# Fitting a nanobody to a truncated hemoglobin

The target is a group 1 truncated hemoglobin from Pseudomonadota, a compact heme-binding protein.

Target sequence: MSESLFARLGGQNAINTAVDIFYRKMLTDDRVSHFFADVDMEQQILKQKGFLTMVFGGPNHYSGKDMREGHRHLIKRGLNDTHVDMVIEHLGATLQELGANEKDIQEVAAIANSVRDDVLDR

Starting nanobody (VHH), numbered sequentially like the target: QVQLVQSGGGLVQAGGSLRLSCAASVRTFRLLAMGWYRQAPGKQRELVADILLSGYIYYADSGKGRFTISRDNAKNTVYLQMNRLKPEDTAVYYCHALDLARGGKEAWGQGTQVTVSS

The two are predicted to dock like this:
């Protein structure tokens, strides 16, 4: 059972669907949706596909440096640990909607949490 | 600015059907994630169904098996077909869009009353 979550969920099609579901959850949550004002969503979608590909264990070139630089401007706008928690909750809910099992959801949450300090520039 | 204009709705007997329509005034309809929400008296607005950019469709349990969402990109329109209606489906139904060309800004239709009599 060495097959990645990426492969088990259906590869790139699963990533595309997960990004759609994730952004529906994020953009309809008033606690975090304001971070996307003035964002070029086409570029943001590409970055999120890269992140979810990394988290699912698929082929990717994503790095912690990319997380830090991509979120640095949000620190000035009040991005903090509470918002990271909300993101992780929405990612888990996204995977649950896609039918991922609890073990895989917890693994993804741990990977997402591992970049928390990079996201918060600390 | 996305404007959403709804049509359809009204009074129907339990077991009946209604079709709701929502037309969007945009150049980039394909960049809208479209959906339907409803709000019954004294309750919070809840998602009923949506259709996302990838083609993924979600149905809330309350309407699964009875409601069908579809979109016609040529007409910039989303539909909600509601079959086997029950009195508990009585609510104001709202068309909803996420405009990914504009930072994911939400747009709402004007609302359409659906009343299902027993």
């Amino acid at each position: 059972m060495s097959e990645s979550l990426f492969a088990r969920l259906g590869g790139q099609n699963a990533i595309n669907t997960a990004v759609d579901i994730f952004y529906r959850k994020m953009l309809t949550d008033d606690r975090v949706s304001h971070f996307f004002a003035d964002v070029d969503m086409e570029q943001q979608i590409l970055k999120q596909k890269g992140f979810l590909t990394m988290v699912f264990g698929g082929p990717n070139h994503y790095s912690g440096k990319d997380m830090r630089e991509g979120h640095r401007h949000l620190i000035k706008r009040g991005l903090n640990d509470t918002h990271v928690d909300m993101v992780i909750e929405h990612l888990g809910a996204t995977l649950q909607e896609l039918g991922a099992n609890e073990k895989d959801i917890q693994e993804v949450a741990a990977i997402a949490n591992s970049v928390r300090d990079d996201v918060l520039d600390r | 600015q996305v404007q959403l204009v709804q049509s359809g709705g009204g009074l129907v007997q339990a077991g009946g059907s209604l079709r709701l329509s929502c037309a969007a005034s945009v150049r980039t309809f394909r960049l809208l994630a479209m959906g339907w929400y409803r709000q019954a008296p004294g309750k919070q607005r809840e998602l009923v169904a949506d259709i996302l950019l990838s083609g993924y469709i979600y149905y809330a349990d309350s309407g699964k098996g009875r409601f069908t969402i579809s979109r016609d990109n040529a007409k910039n329109t989303v539909y909600l077909q509601m079959n086997r209606l029950k009195p508990e489906d009585t609510a104001v139904y709202y068309c909803h869009a996420l405009d990914l060309a504009r930072g994911g800004k939400e747009a709402w239709g004007q609302g359409t009353q659906v009343t299902v009599s027993s």

The site is largely helical. It combines the target's charged D20, R24 and E97 with T17, I21, Y23, L27 and T28, and has D30 in an adjoining loop. The nanobody begins by meeting it through CDR2, CDR3 and framework L47, with its D50 forming a salt bridge to target R24.

All structures and outcomes here are computed, and none has been tested experimentally. Each candidate places substitutions in the working design, the best nanobody so far, and is compared with it.

## 1. What does S54D/L98I/E106Q do to the starting nanobody?

Predicted binding is greatly reduced. In CDR2, S54 hydrogen-bonds to target D20, and aspartate would put two acids together. CDR3's L98 lies against target R24, L27 and T28, while E106 sits near the like charge of target D30. The candidate has no reliable placement, so these effects cannot be separated.

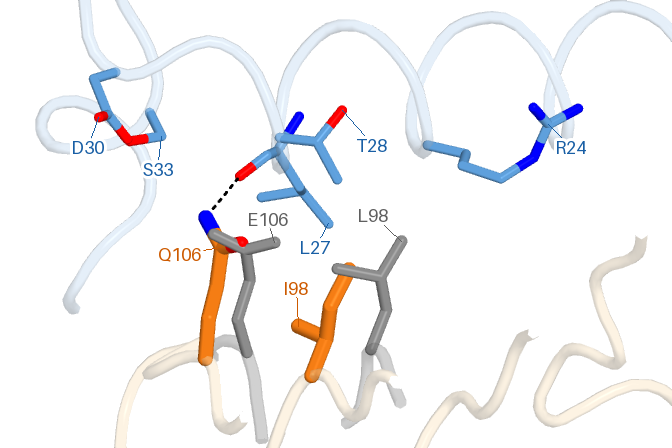
L98I and E106Q near target R24, L27, T28 and D30, with old side chains gray, new ones orange and target residues blue. Only one of the repeated predictions is pictured each time, with dashes for its possible hydrogen bonds; the text follows the consensus of the predictions, so the two can differ.

## 2. How does S54D/Y58L/L100A fare?

It is a much poorer predicted binder, with no dependable pose. Besides repeating the aspartate, it removes the CDR2 ring resting on target R24 and E97 and shortens the CDR3 leucine touching target M41. Lost surface or charge repulsion could each contribute.

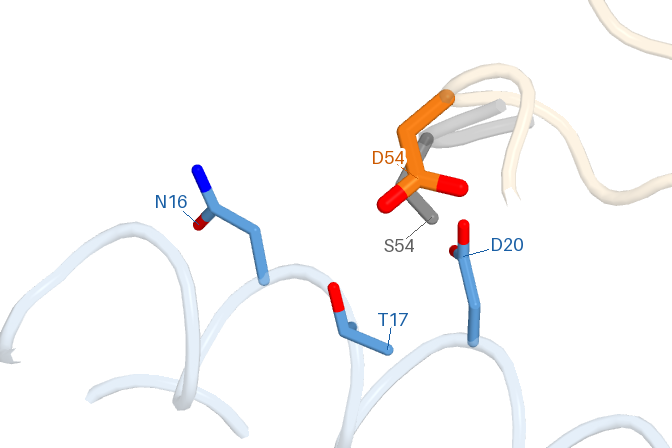
S54D laid onto the earlier pose, near target N16, T17 and D20.

## 3. What follows from L53R/L98I/R102G?

Predicted binding is improved, and this becomes the working design. In CDR2, L53 hydrogen-bonded to target D20 through its backbone; arginine now forms salt bridges with target D20 and E42. CDR3's I98 keeps the leucine's contacts, and position 102 has no steady partner before or after.

Elsewhere, the binder's L32 settles against target D20 and Y23, L100 reaches target I45, and S54 loses its hydrogen bonds. Charge pairing is a plausible source of the gain, though no substitution is isolated.

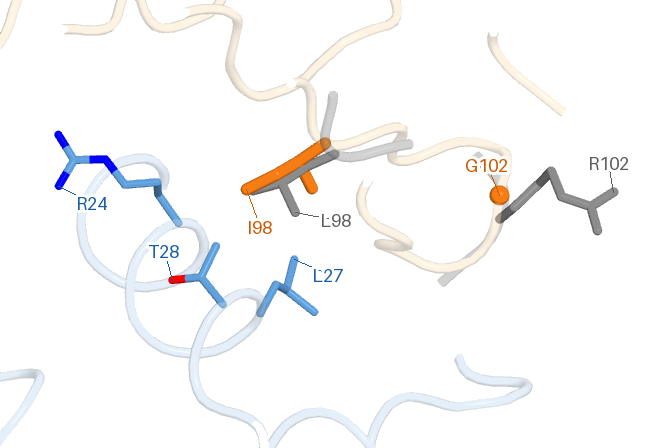
L98I and R102G, with target R24, L27 and T28.

## 4. What is the effect of A33V/L52N?

The pair is computed to be strongly unfavorable. CDR1's A33 only grazes target R24, and valine needs more room. CDR2's L52 covers target D20 and I21, where a polar asparagine may suit the isoleucine poorly. No trustworthy pose emerges to test either idea.

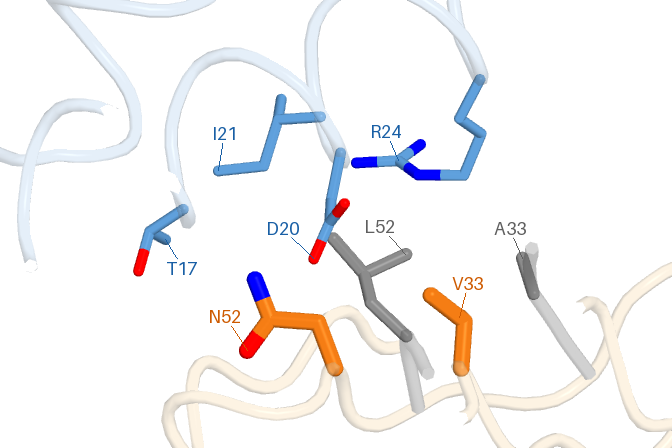
L52N and A33V beside target T17, D20, I21 and R24.

## 5. Where does Y56E/I98A lead?

It gives a far poorer predicted binder whose position is unresolved. CDR2's Y56 lies across target T17, I21 and E97 and hydrogen-bonds to the last. Glutamate would remove the ring and face another acid, while alanine at 98 would withdraw hydrophobic bulk from target L27.

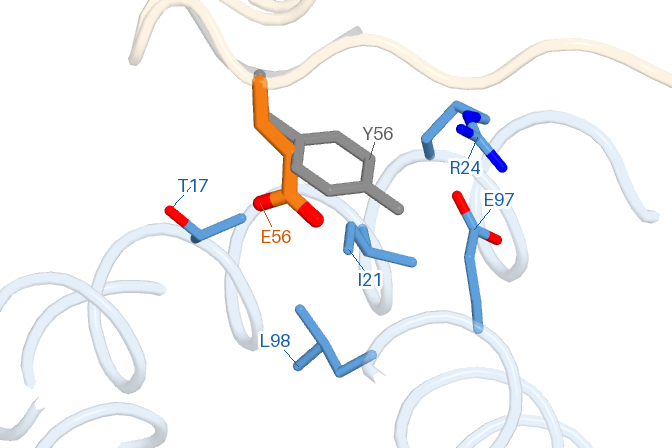
Y56E laid onto the earlier pose, among target T17, I21, R24, E97 and L98.

## 6. And L32Y/L52K?

Predicted binding is sharply reduced, and the complex is uncertain. Tyrosine may crowd the space CDR1's L32 fills against target D20 and Y23. Lysine at 52 could in principle pair with D20, but would also bring charge beside target I21.

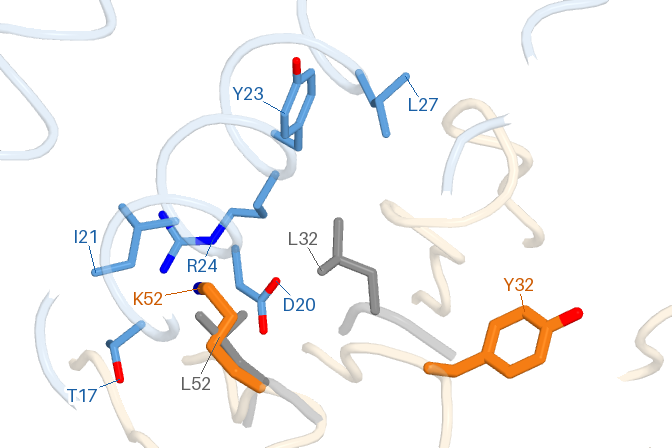
L52K and L32Y laid onto the earlier pose, near target D20, I21, Y23 and R24.

## 7. What comes of L32G/L52F/Y56M?

This is computed to be very unfavorable, with no settled pose. Glycine removes the side chain meeting target Y23, phenylalanine adds bulk at target I21, and methionine cannot reproduce the tyrosine's hydrogen bond to target E97. Keeping 52 and 56 hydrophobic is not enough in this combination.

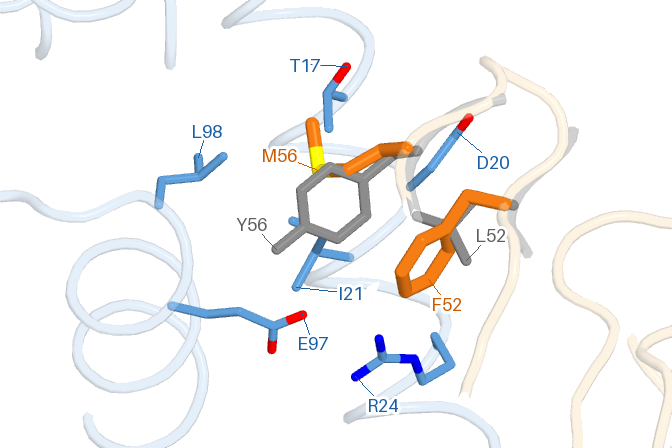
Y56M and L52F laid onto the earlier pose, by target T17, D20, I21 and E97.

## 8. How does L52K/G103F/E106Y compare?

It is a much poorer predicted binder and cannot be placed reliably. CDR3's G103 only brushes target F36, V39 and M41, so phenylalanine might fill space or collide. Tyrosine at 106 removes the acid near target D30. Lysine at 52 recurs, making it a suspect without proving it responsible.

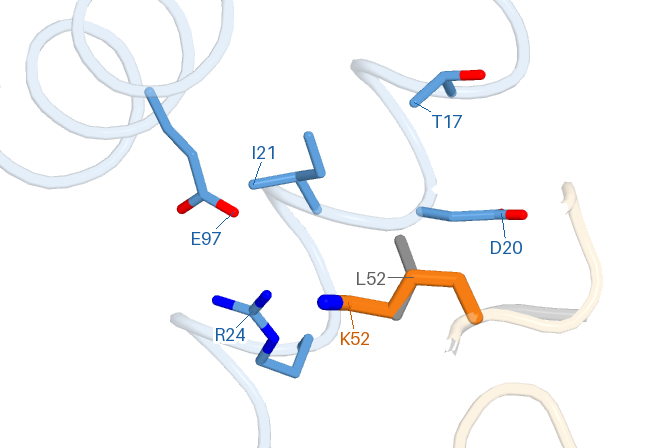
L52K laid onto the earlier pose, near target D20, I21 and E97.

## 9. What happens with F29S/S54D?

The result is a better predicted binder and the new working design. CDR1 position 29 has no steady target contact with either residue. S54, by now only skimming target T17 and D20, becomes an aspartate that hydrogen-bonds to T17 despite the nearby charge of D20.

Why is the outcome different from candidates 1 and 2? Perhaps R53 offsets the charge, and the serine's bonds were already gone. The accompanying substitutions also differ, and F29S may contribute indirectly.

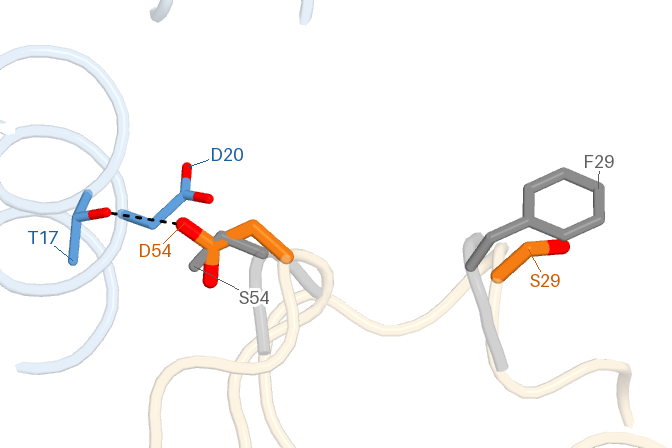
S54D and F29S, with target T17 and D20.

## 10. What does R53H/Y58K change?

Predicted binding is reduced. Histidine, shorter and mostly neutral, loses arginine's salt bridge and hardly reaches target D20. Lysine at 58 touches target E97 as tyrosine did, without forming a salt bridge. The missing charge pair at 53 is the likelier explanation.

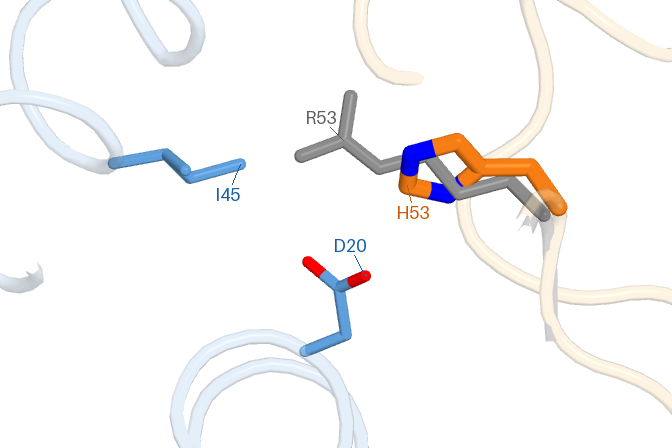
R53H with target D20 and I45.

## 11. What about R53H/Y58H/E106L?

The combination is computed to be strongly unfavorable. H58 adds a hydrogen bond to target E97, and L106 keeps contact with target T28 while removing the like charge near D30. Yet H53 again gives up the bridge to target D20. That loss may matter, although the contacts do not explain why the drop is larger here.

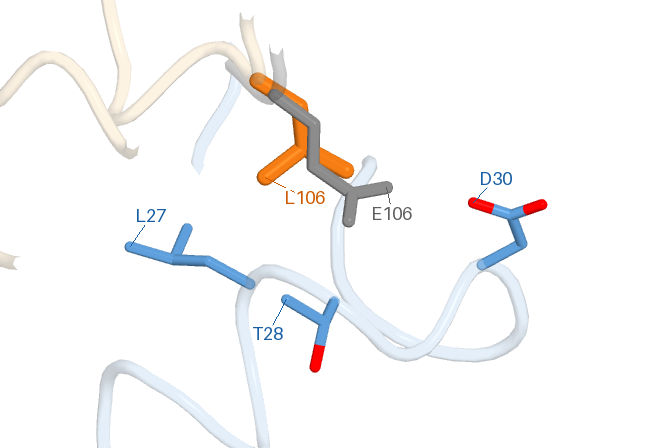
E106L beside target L27, T28 and D30.

## 12. How does L32Q/A33I turn out?

Predicted binding is greatly reduced. In CDR1, glutamine keeps contact with target D20 but leaves Y23, while the larger I33 presses against target D20 and R24. The pose shifts, parting the binder's L52 from target I21 and R53 from target D20. Added bulk may be displacing CDR2.

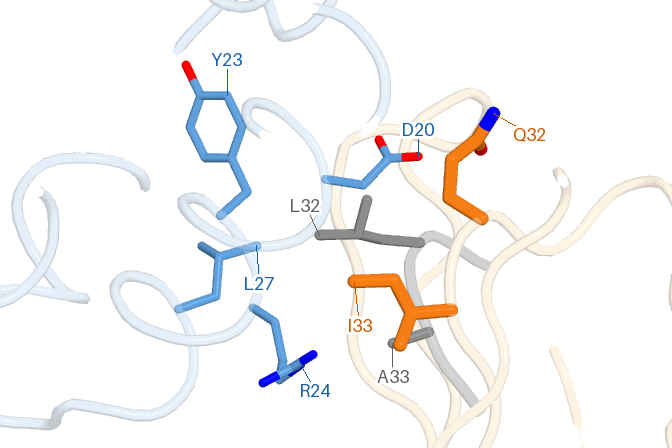
L32Q and A33I near target D20, Y23, R24 and L27.

## 13. What results from R53F/I98N?

The candidate is a far poorer predicted binder, lacking a credible pose. Phenylalanine cannot form a salt bridge with target D20, and asparagine puts a polar amide where isoleucine meets target L27 and R24. Either mismatch could be responsible.

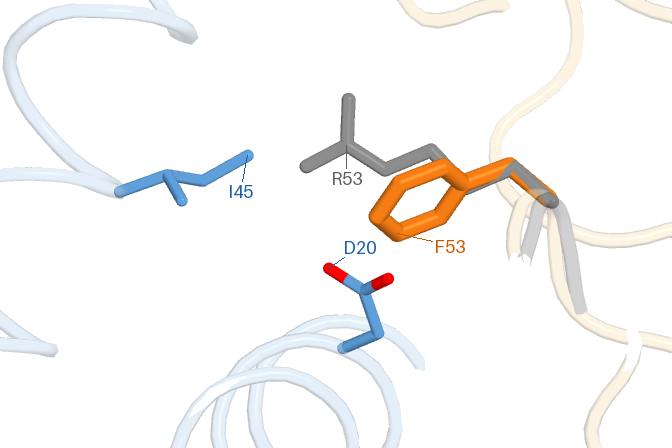
R53F laid onto the earlier pose, with target D20 and I45.

## 14. Where does R53H/Y56E take the design?

Predicted binding falls steeply, and no placement is convincing. CDR2 loses its positive charge facing target D20 and gains a negative one facing target E97, probably a poor match to both acids.

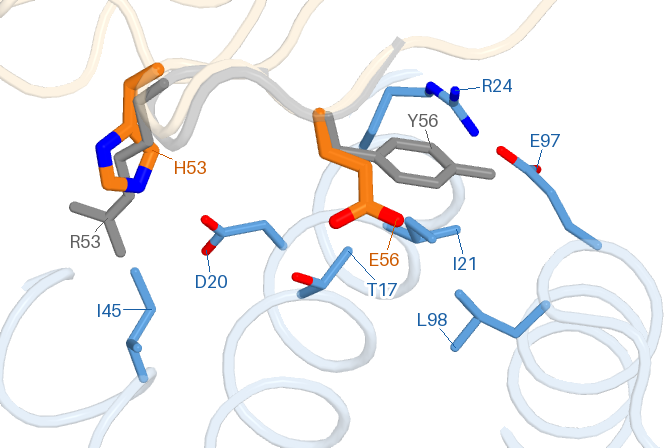
Y56E and R53H laid onto the earlier pose, near target D20, I21, I45 and E97.

## 15. What is the outcome of Y56F/I98Y?

It is computed to be highly unfavorable. Phenylalanine keeps the ring at 56 but lacks the hydroxyl that can bond to target E97. Tyrosine at 98 may be too large beside target R24 and L27. With the pose undetermined, the hydroxyl's own worth remains open.

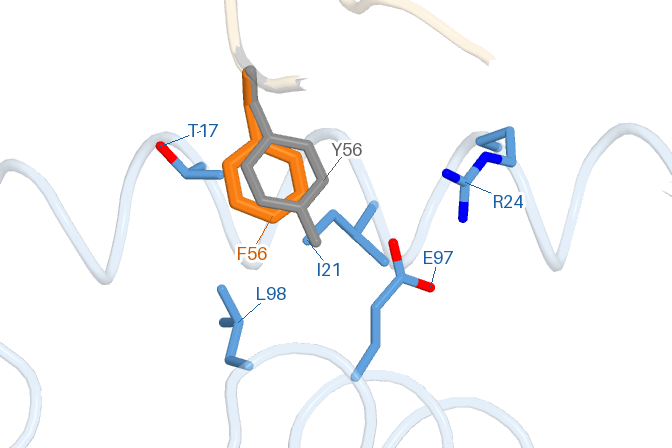
Y56F laid onto the earlier pose, by target T17, I21 and E97.

## 16. What does T28I/G102Y bring?

Predicted binding is essentially unchanged, so the working design stays. Neither the binder's position 28 in CDR1 nor its position 102 in CDR3 steadily touches the target, before or after, which probably explains their tolerance.

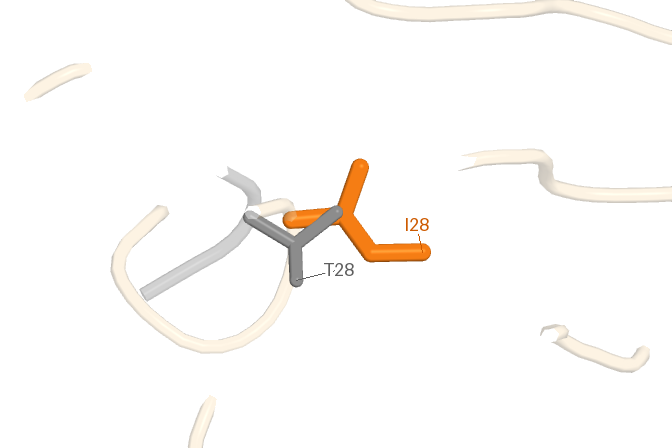
The binder's T28I, with no target residue close enough to draw.

## 17. How does L32N/D54Q perform?

It is a much poorer predicted binder. N32 hydrogen-bonds to target D20 but leaves Y23. Q54 trades the bond to target T17 for bonds to D20 and the backbone of N16. The binder's L47, Y56 and L100 gain contacts too, but R53 loses its bridge to target D20 and E106 leaves target T28. The new amides may compete with arginine for D20, so extra hydrogen bonds need not mean a better design.

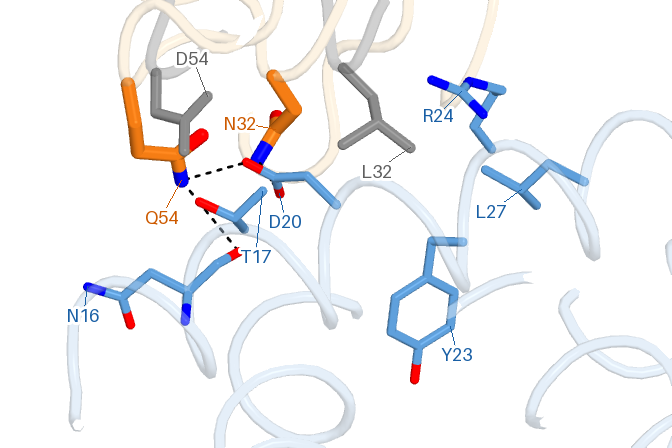
L32N and D54Q among target N16, T17, D20 and Y23.

## What does this target want?

The best design is candidate 9, carrying F29S/L53R/S54D/L98I/R102G. It is a far better predicted binder than the start, with a moderately confident interface.

Final sequence: QVQLVQSGGGLVQAGGSLRLSCAASVRTSRLLAMGWYRQAPGKQRELVADILRDGYIYYADSGKGRFTISRDNAKNTVYLQMNRLKPEDTAVYYCHAIDLAGGGKEAWGQGTQVTVSS

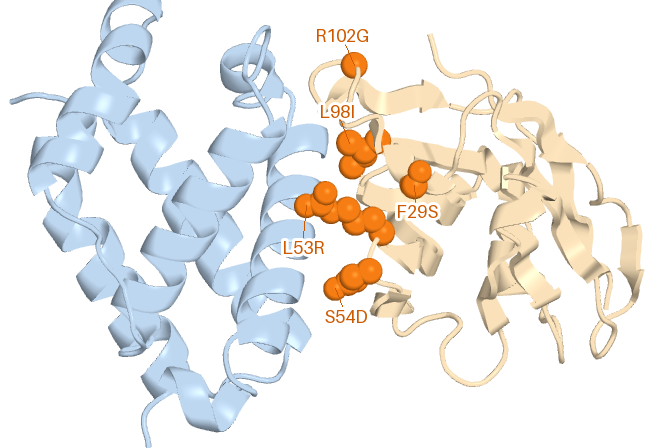
The final complex, with the target pale blue, the binder pale orange and side chains differing from the start as orange spheres.

The predictions favor a CDR2 that complements the target's charges: arginine at 53 for D20, with the untested aspartate at 50 retained for R24. Alongside R53, aspartate at 54 can bond to target T17. Tyrosine at 56 supplies both a ring for target I21 and a hydrogen bond to E97, which Y58 also touches.

They also favor medium-sized aliphatic side chains: leucine at 32 against target Y23, leucine at 52 against I21, and isoleucine at 98 against R24 and L27. The binder's E106 stays against target T28, since no candidate removing its charge did better, while binder positions 28 and 102 appear permissive.

Avoid enlarging 33, placing an acid at 56, making 32, 52 or 98 polar or much different in size, and trading the R53 salt bridge for hydrogen bonds. Because substitutions always came in groups, these preferences are inferences from recurring patterns.